Replacements in a minibinder against a DUF2199 protein

The target was a DUF2199 domain-containing protein from Roseibium, possibly a single domain of it: MPQEAEVFSFVCNCCGKEHVGIPAYGYDMPVDYFDIPVMDRGKRAVLGTDTCVIDRERYYIKGILDIPIVGYDEPITWGLWAKVTEADYAQYRKLLGLDGSAFQATGKIDVTMPGYNELDKAGQTYALRCDLVGQPVGLRPRILLHPVSHRLFVDCSLGVSPERASELIAFMPH

The starting minibinder was: MDKITFTLVKKDKESKKYKYYKITLNISLEEFLDYIAEIFADKLSEEELKSPKFKEMIKELFEELKEEQ

Here is the predicted structure of the unmutated complex.
């Protein structure tokens, strides 16, 4: 008799109901954009679904970062913003709507993830170094952290317990 | 000795996709710290691996991943 597969579930902070399946969540904007006074955003920045430019000199791309869940076949998938160079941003723009598999960039994480800033401000996810690795058409780049003694890197490398996965999901930005 | 289950994530060089390996061990925290130091030996400096901050992080992970009695 084959064993029944385990099914991930969690309690949603928004509605209080139990949900089945592993969610995928994304941040709406880079922290650098959030920090712009609301009345200045129109003059200083252009925020799209997958791209952001601030002051015509700072460039951001949205990618996905996977955190494995121990015992499950699918990870938590996070939509995160990374700051990149102007040159890499320009190359990314040329590939929009096309096969992005050859795209590669280095960047810095530009979100603060609840559950990963527990020890002090130096432990925040903001500015962690990463690579962005492009994917086929219609898929966001994968975000791969550079090695660092940070819990996010450890979790990406070794996975999280189902219980911790539920806690992280409960922090979901809405 | 505790029973602990974790994932090793390995990037396949040819496909650039991640492969996930489930690892289950009966192991002490001290042995787990040594094992993790070996896994990350080519990625983190010896100073980082020996730091109290890193060891506390791995201890928290160990407590999260061990099976409840």
């Amino acid at each position: 008799m084959p064993q029944e597969a385990e099914v991930f579930s969690f309690v949603c902070n928004c509605c209080g109901k139990e949900h089945v399946g592993i969610p995928a969540y994304g941040y709406d904007m880079p922290v650098d954009y959030f920090d712009i006074p609301v009345m200045d955003r129109g003059k200083r920045a252009v925020l799209g679904t997958d791209t952001c430019v601030i002051d015509r000199e700072r460039y951001y791309i949205k990618g996905i970062l996977d955190i494995p869940i121990v015992g499950y076949d699918e990870p938590i998938t996070w939509g995160l913003w990374a700051k990149v160079t102007e040159a890499d941003y320009a190359q990314y723009r040329k590939l929009l709507g096309l096969d992005g598999s050859a795209f590669q960039a280095t960047g810095k994480i530009d979100v603060t993830m609840p559950g990963y800033n527990e020890l002090d401000k130096a432990g925040q996810t903001y500015a962690l170094r990463c690579d962005l690795v492009g994917q086929p058409v219609g898929l966001r780049p994968r975000i791969l952290l550079h090695p660092v003694s940070h819990r996010l890197f450890v979790d990406c490398s070794l996975g999280v317990s189902p219980e911790r996965a539920s806690e992280l999901i409960a922090f979901m930005p809405h | 000795m505790d029973k602990i289950t974790f994932t090793l994530v390995k990037k396949d060089k040819e496909s650039k996709k991640y492969k996930y390996y489930k690892i289950t061990l009966n192991i002490s925290l001290e042995e787990f710290l040594d094992y993790i130091a070996e896994i990350f030996a080519d990625k983190l400096s010896e100073e980082e691996l020996k730091s109290p901050k890193f060891k506390e992080m791995i201890k928290e992970l160990f407590e999260e991943l061990k099976e409840e009695q």

Every structure and binding outcome described here comes from computational prediction, and none was measured.

The first design carried K43R, in a loop of the binder, and its predicted affinity was lower than that of the start. Lys43 had rested against the target's Pro147, and arginine did the same while keeping the positive charge. The contacts therefore did not explain the loss, and lysine stayed.

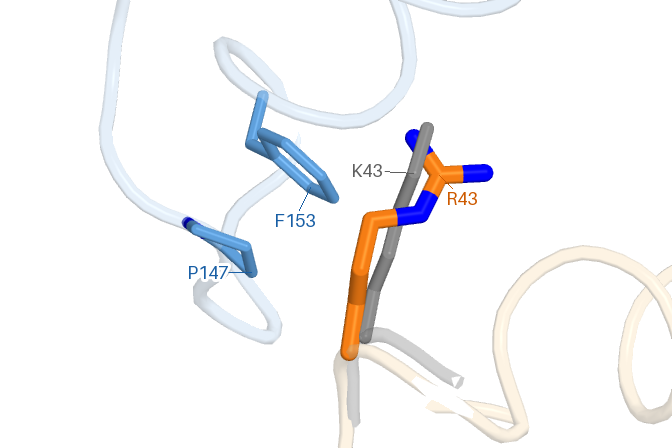
K43R near the target's Pro147 and Phe153, with the old side chain in gray, the new one in orange and target residues in blue. Dashes in these pictures mark polar contacts in a single prediction; only those that persist from model to model count as bonds in the text.

K53M, in the binder's third helix, left predicted affinity about the same. Neither lysine nor methionine held a steady contact with the target, so the uncharged side chain had no evident partner. The start remained the running best.

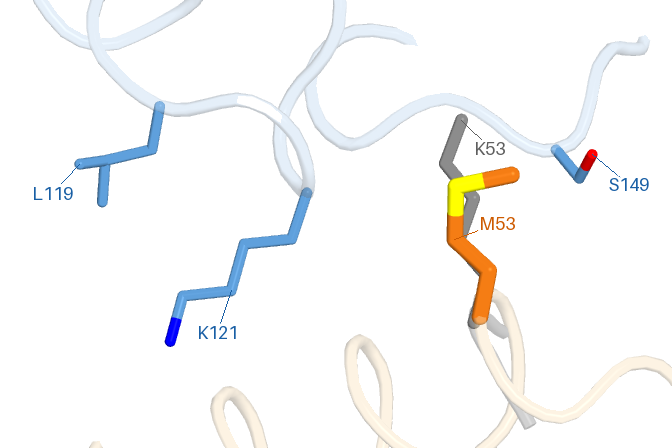
K53M with the target's Leu119, Lys121 and Ser149.

The next design combined K16R in the second strand with E48L in the second helix, and was computed to be strongly unfavorable. Lys16 had made no stable target contact, and Glu48 had only grazed the target's Ser149. After the change, the binder could not be placed on the target with confidence. Neither replacement could be blamed alone, and both were dropped.

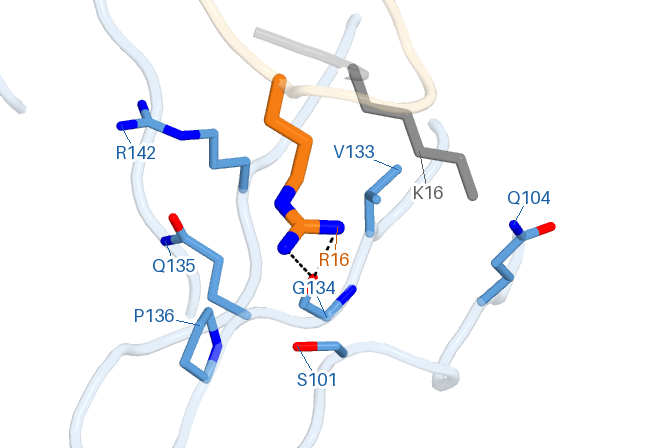
K16R with the target's Ser101, Val133, Gly134, Arg142 and nearby residues.

F54Y, in the third helix, was computed to be neutral. Phe54 had packed against the target's Ser149, whereas tyrosine only brushed it and the binder's Met57 took up contact there. The added hydroxyl brought no apparent benefit, and phenylalanine was retained.

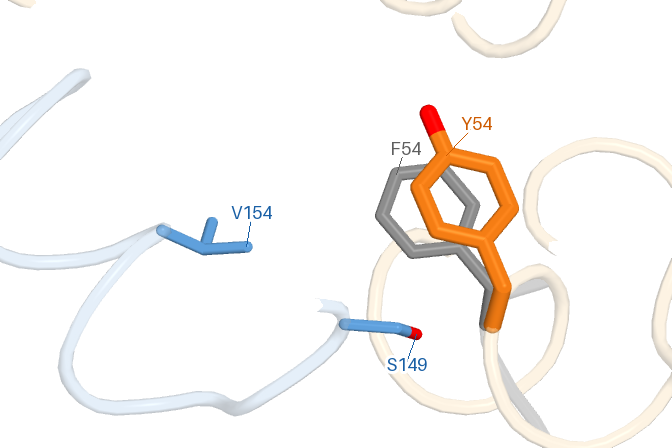
F54Y with the target's Ser149 and Val154.

With Y18H in the second strand, predicted affinity again hardly moved. Tyr18 had lain against the target's Leu144, while the smaller histidine ring made only glancing contact with Leu144 and Arg142. Close packing here seemed to matter little, and the replacement was not kept.

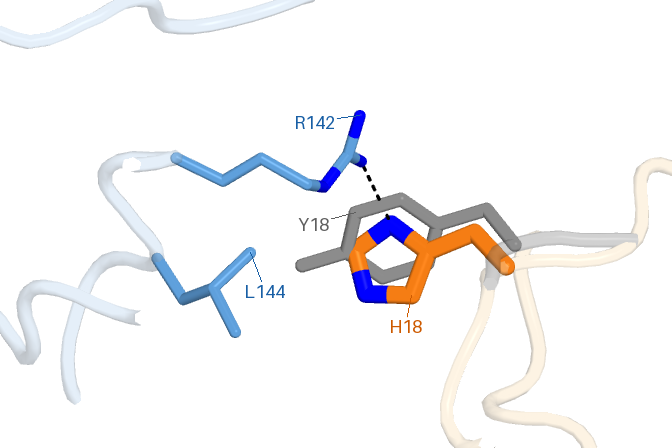
Y18H with the target's Arg142 and Leu144.

M57I, in the third helix, raised predicted affinity. Isoleucine covered the same target residues as methionine had, His150, Arg151 and Val154, and the binder's Lys53 gained a hydrogen bond to the backbone of the target's Ser149. A compact, branched side chain has less freedom to lose on binding and may have seated the helix more snugly. This design became the running best.

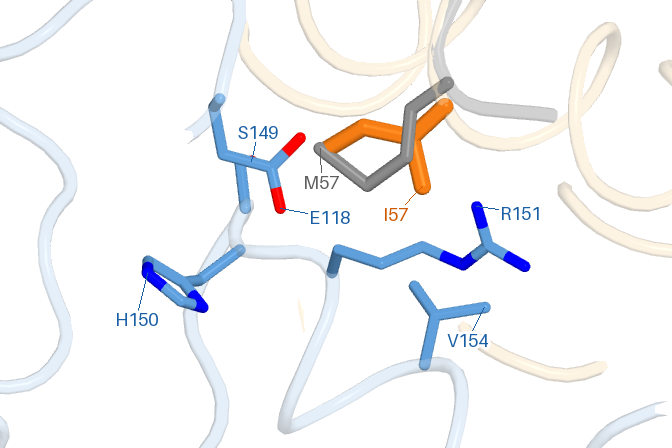
M57I with the target's Glu118, Ser149, His150, Arg151 and Val154.

Further along that helix, E64I gave a much lower predicted affinity. Glu64 had formed a salt bridge with the target's Arg151, which the hydrocarbon side chain of isoleucine cannot do, and no reliable binding arrangement emerged. The charge pair probably helped to anchor the helix, and glutamate stayed.

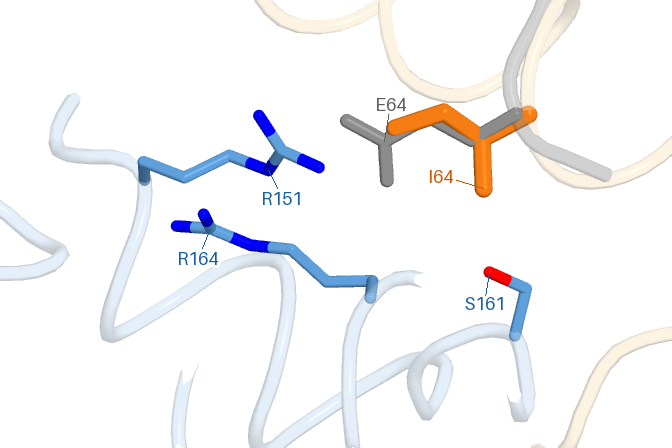
E64I with the target's Arg151, Ser161 and Arg164.

E60D, one helical turn earlier, made no real difference to predicted affinity. Glu60 also formed a salt bridge with the target's Arg151, and the shorter aspartate scarcely reached that residue. This bridge thus appeared dispensable, at least with the negative charge preserved. The running best was unchanged.

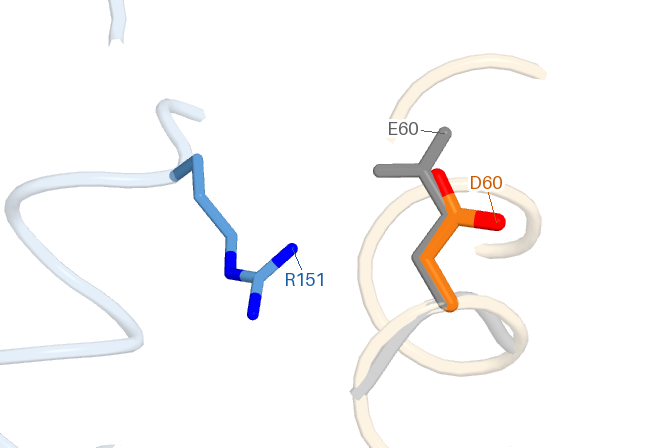
E60D with the target's Arg151.

L61V and L65N, made together in the third helix, were computed to be favorable. Leu61 had packed against the target's Leu158, and Leu65 against its Ser161. Val61 only skimmed the target's Arg151, Val154 and Leu158, and Asn65 was similarly loose against Val70, Val160 and Ser161. Lighter contacts did not readily explain a gain, although less bulk may have eased the fit of the helix. Neither replacement could be credited alone, and both entered the running best.

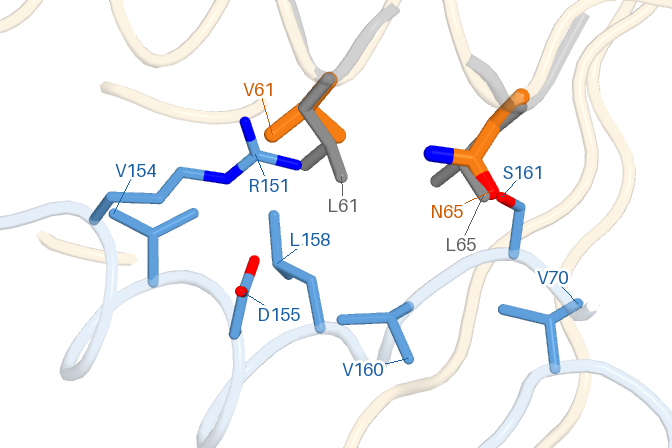
L61V and L65N with the target's Val70, Arg151, Val154, Leu158, Ser161 and nearby residues.

Predicted affinity was higher with K11Y, in the binder's first strand. Lys11 had lacked a steady partner, but tyrosine packed against Arg142 and Leu144 on a target strand. An aromatic ring suits such a spot, since it can lie against both an arginine and a hydrophobic side chain. The binder's Lys13 also gained a salt bridge with the target's Asp131 and contact with Leu144, and the binder's Lys16 formed a hydrogen bond to the backbone of the target's Gly134. These gains apparently outweighed the contacts that the binder's Thr5 and Tyr20 lost with the target's Val70 and Pro75, respectively. Tyr11 was carried forward.

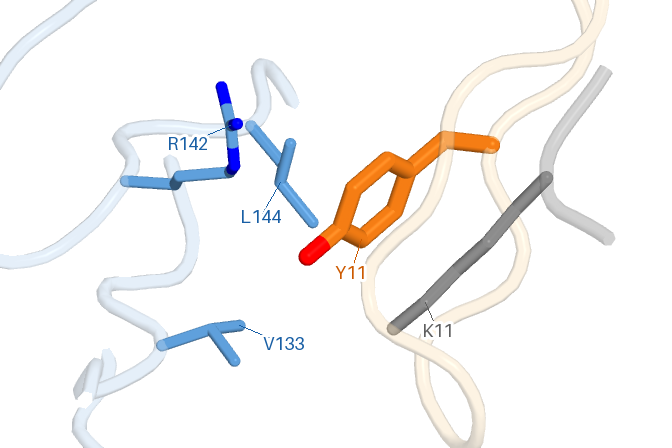
K11Y with the target's Val133, Arg142 and Leu144.

E64D was computed to be neither favorable nor unfavorable. Aspartate preserved the salt bridge with the target's Arg151, and the binder's Tyr18 picked up packing against the target's Leu144. Set beside the isoleucine result, this suggested that charge mattered more than length at position 64. The running best kept glutamate.

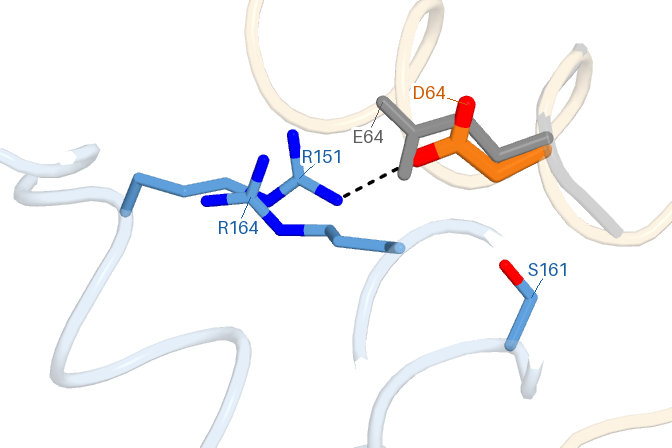
E64D with the target's Arg151, Ser161 and Arg164.

For K43M, predicted affinity was essentially unchanged. Methionine lay against the target's Pro147 as lysine had, while the binder's Lys13 lost its packing against the target's Leu144. An unbranched, flexible chain seemed sufficient at position 43 with or without a charge, and the bulkier tip of arginine may have fitted less well. Lysine was retained.

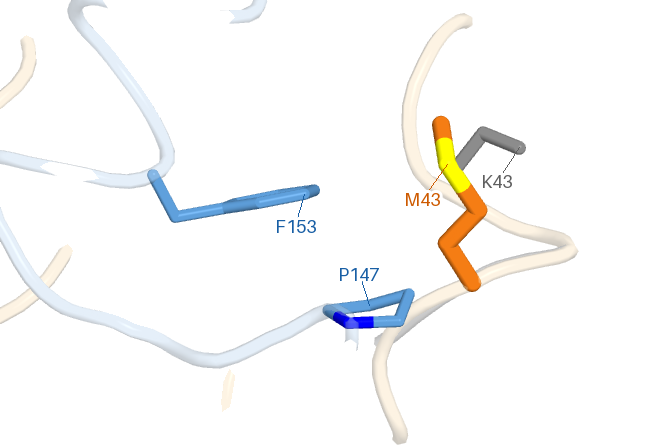
K43M with the target's Pro147 and Phe153.

E60D, now made on the running best containing Val61, Asn65 and Tyr11, was once more computed to be neutral. The salt bridge with the target's Arg151 gave way to marginal contact with Arg151 and Lys121. The replacement was again left out.

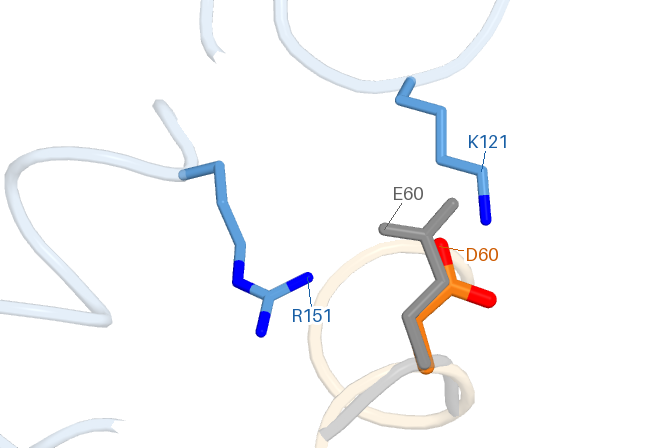
E60D with the target's Lys121 and Arg151.

F54A lowered predicted affinity. Alanine hardly reached the target's Ser149, where the ring had packed, and the binder's Ile58 lost contact with the target's Val154, although the binder's Thr5 regained the target's Val70. Since tyrosine had been tolerated, a large ring probably helped to position the third helix. Phe54 stayed.

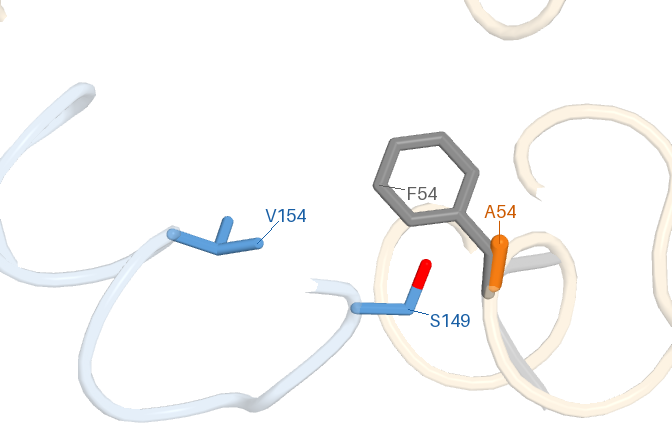
F54A with the target's Ser149 and Val154.

T7S, in the first strand, had little effect on predicted affinity. Both residues made a backbone-to-backbone hydrogen bond with the target's Leu158, an interaction that does not involve the methyl group of threonine. The running best stood.

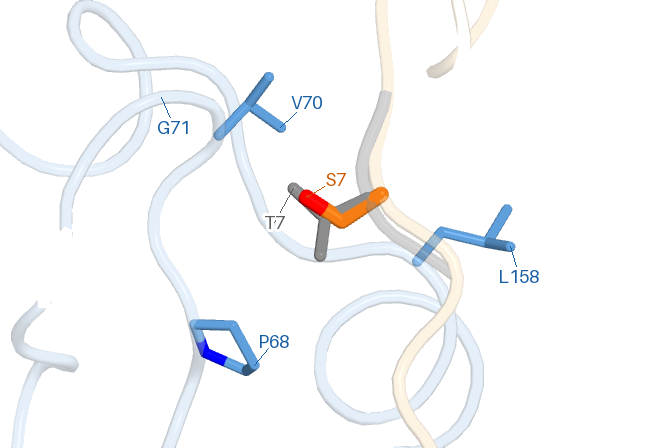
T7S with the target's Pro68, Val70, Gly71 and Leu158.

A design pairing E48K in the second helix with V61I in the third was computed to be unfavorable. Glu48 had lightly touched the target's Val148 and Ser149, and lysine brushed only Ser149. Ile61 packed more closely than valine against the target's Arg151 and Val154, but the binder's Ile58 lost its contact with Val154. Either the charge reversal or the extra bulk could have been responsible, and both were discarded.

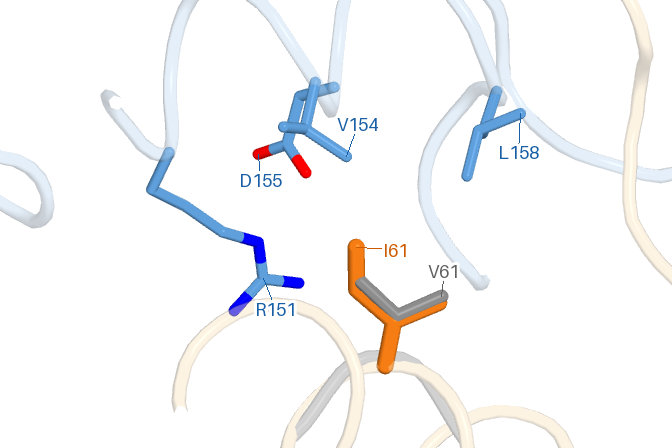
V61I with the target's Arg151, Val154, Asp155 and Leu158.

With E64V, predicted affinity fell sharply. The salt bridge with the target's Arg151 disappeared, valine found no steady target contact, and the binder adopted a different pose. Like isoleucine, valine is uncharged and ill suited to a helix, which strengthened the case for an acidic residue here. Glu64 was kept.

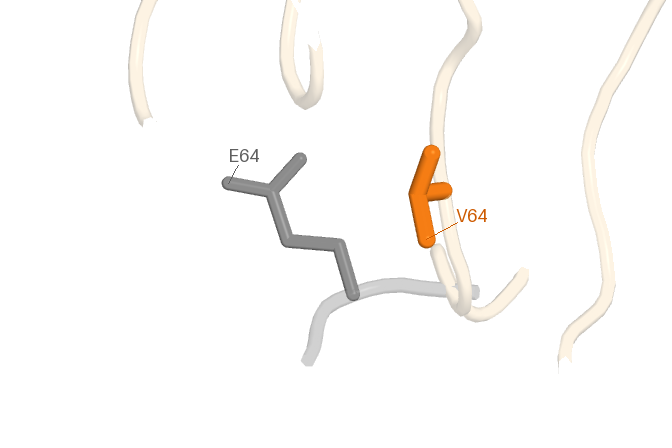
E64V with the previous binder laid onto the new pose, where no target residue is close enough to be drawn.

K53E and I57Y, together in the third helix, gave a lower predicted affinity. Lys53 had grazed the target's Ala122, Gly123 and Ser149, and glutamate grazed only Ser149. Tyr57 covered the target's His150, Arg151 and Val154 as isoleucine had, while the binder's Phe54 and Val61 gained packing against the target's Val154 and Leu158, respectively. The contacts did not account for the loss, which could not be assigned to either replacement. Neither was adopted.

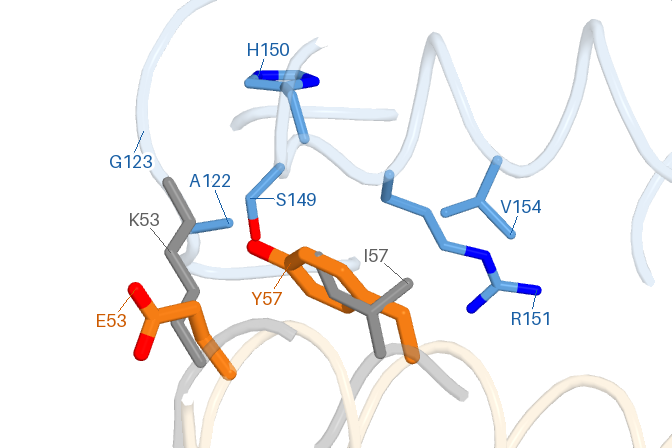
K53E and I57Y with the target's Ala122, Gly123, Ser149, His150, Arg151 and Val154.

The best design overall carried K11Y, M57I, L61V and L65N. Its interface was modelled with confidence, and its predicted affinity was much higher than that of the start.

Its sequence was: MDKITFTLVKYDKESKKYKYYKITLNISLEEFLDYIAEIFADKLSEEELKSPKFKEIIKEVFEENKEEQ

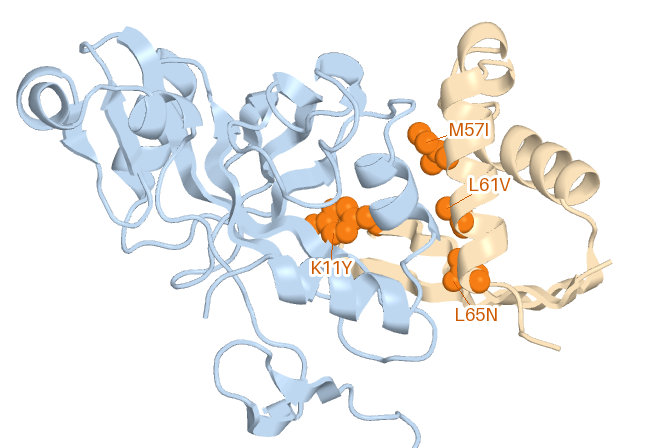
The whole final complex, with the target in pale blue, the binder in pale orange and side chains that differ from the start as orange spheres.

Taken together, the predictions favored a binder that gripped the target helix bearing Arg151, Val154 and Leu158. They called for an acidic residue at binder position 64 to pair with Arg151, an aromatic ring at 54 near the target's Ser149, and a compact hydrophobic residue such as isoleucine at 57. Valine at 61 and asparagine at 65 were favored as a pair. The binder's Phe6, Ile36, Phe40 and Ile58 supplied further hydrophobic packing on this target helix, and the backbone at binder positions 7 and 9 formed hydrogen bonds with it, although only position 7 among these was varied.

The predictions also favored tyrosine at binder position 11 against the target's Arg142 and Leu144, with the binder's Lys13 reaching the target's Asp131. They tolerated conservative replacements at binder positions 7, 18 and 60, and methionine at 43 or 53. They disfavored alanine at 54, arginine at 43, the pairs E48K with V61I and K53E with I57Y, and most strongly the pair K16R with E48L or a branched hydrophobic residue in place of the acid at 64.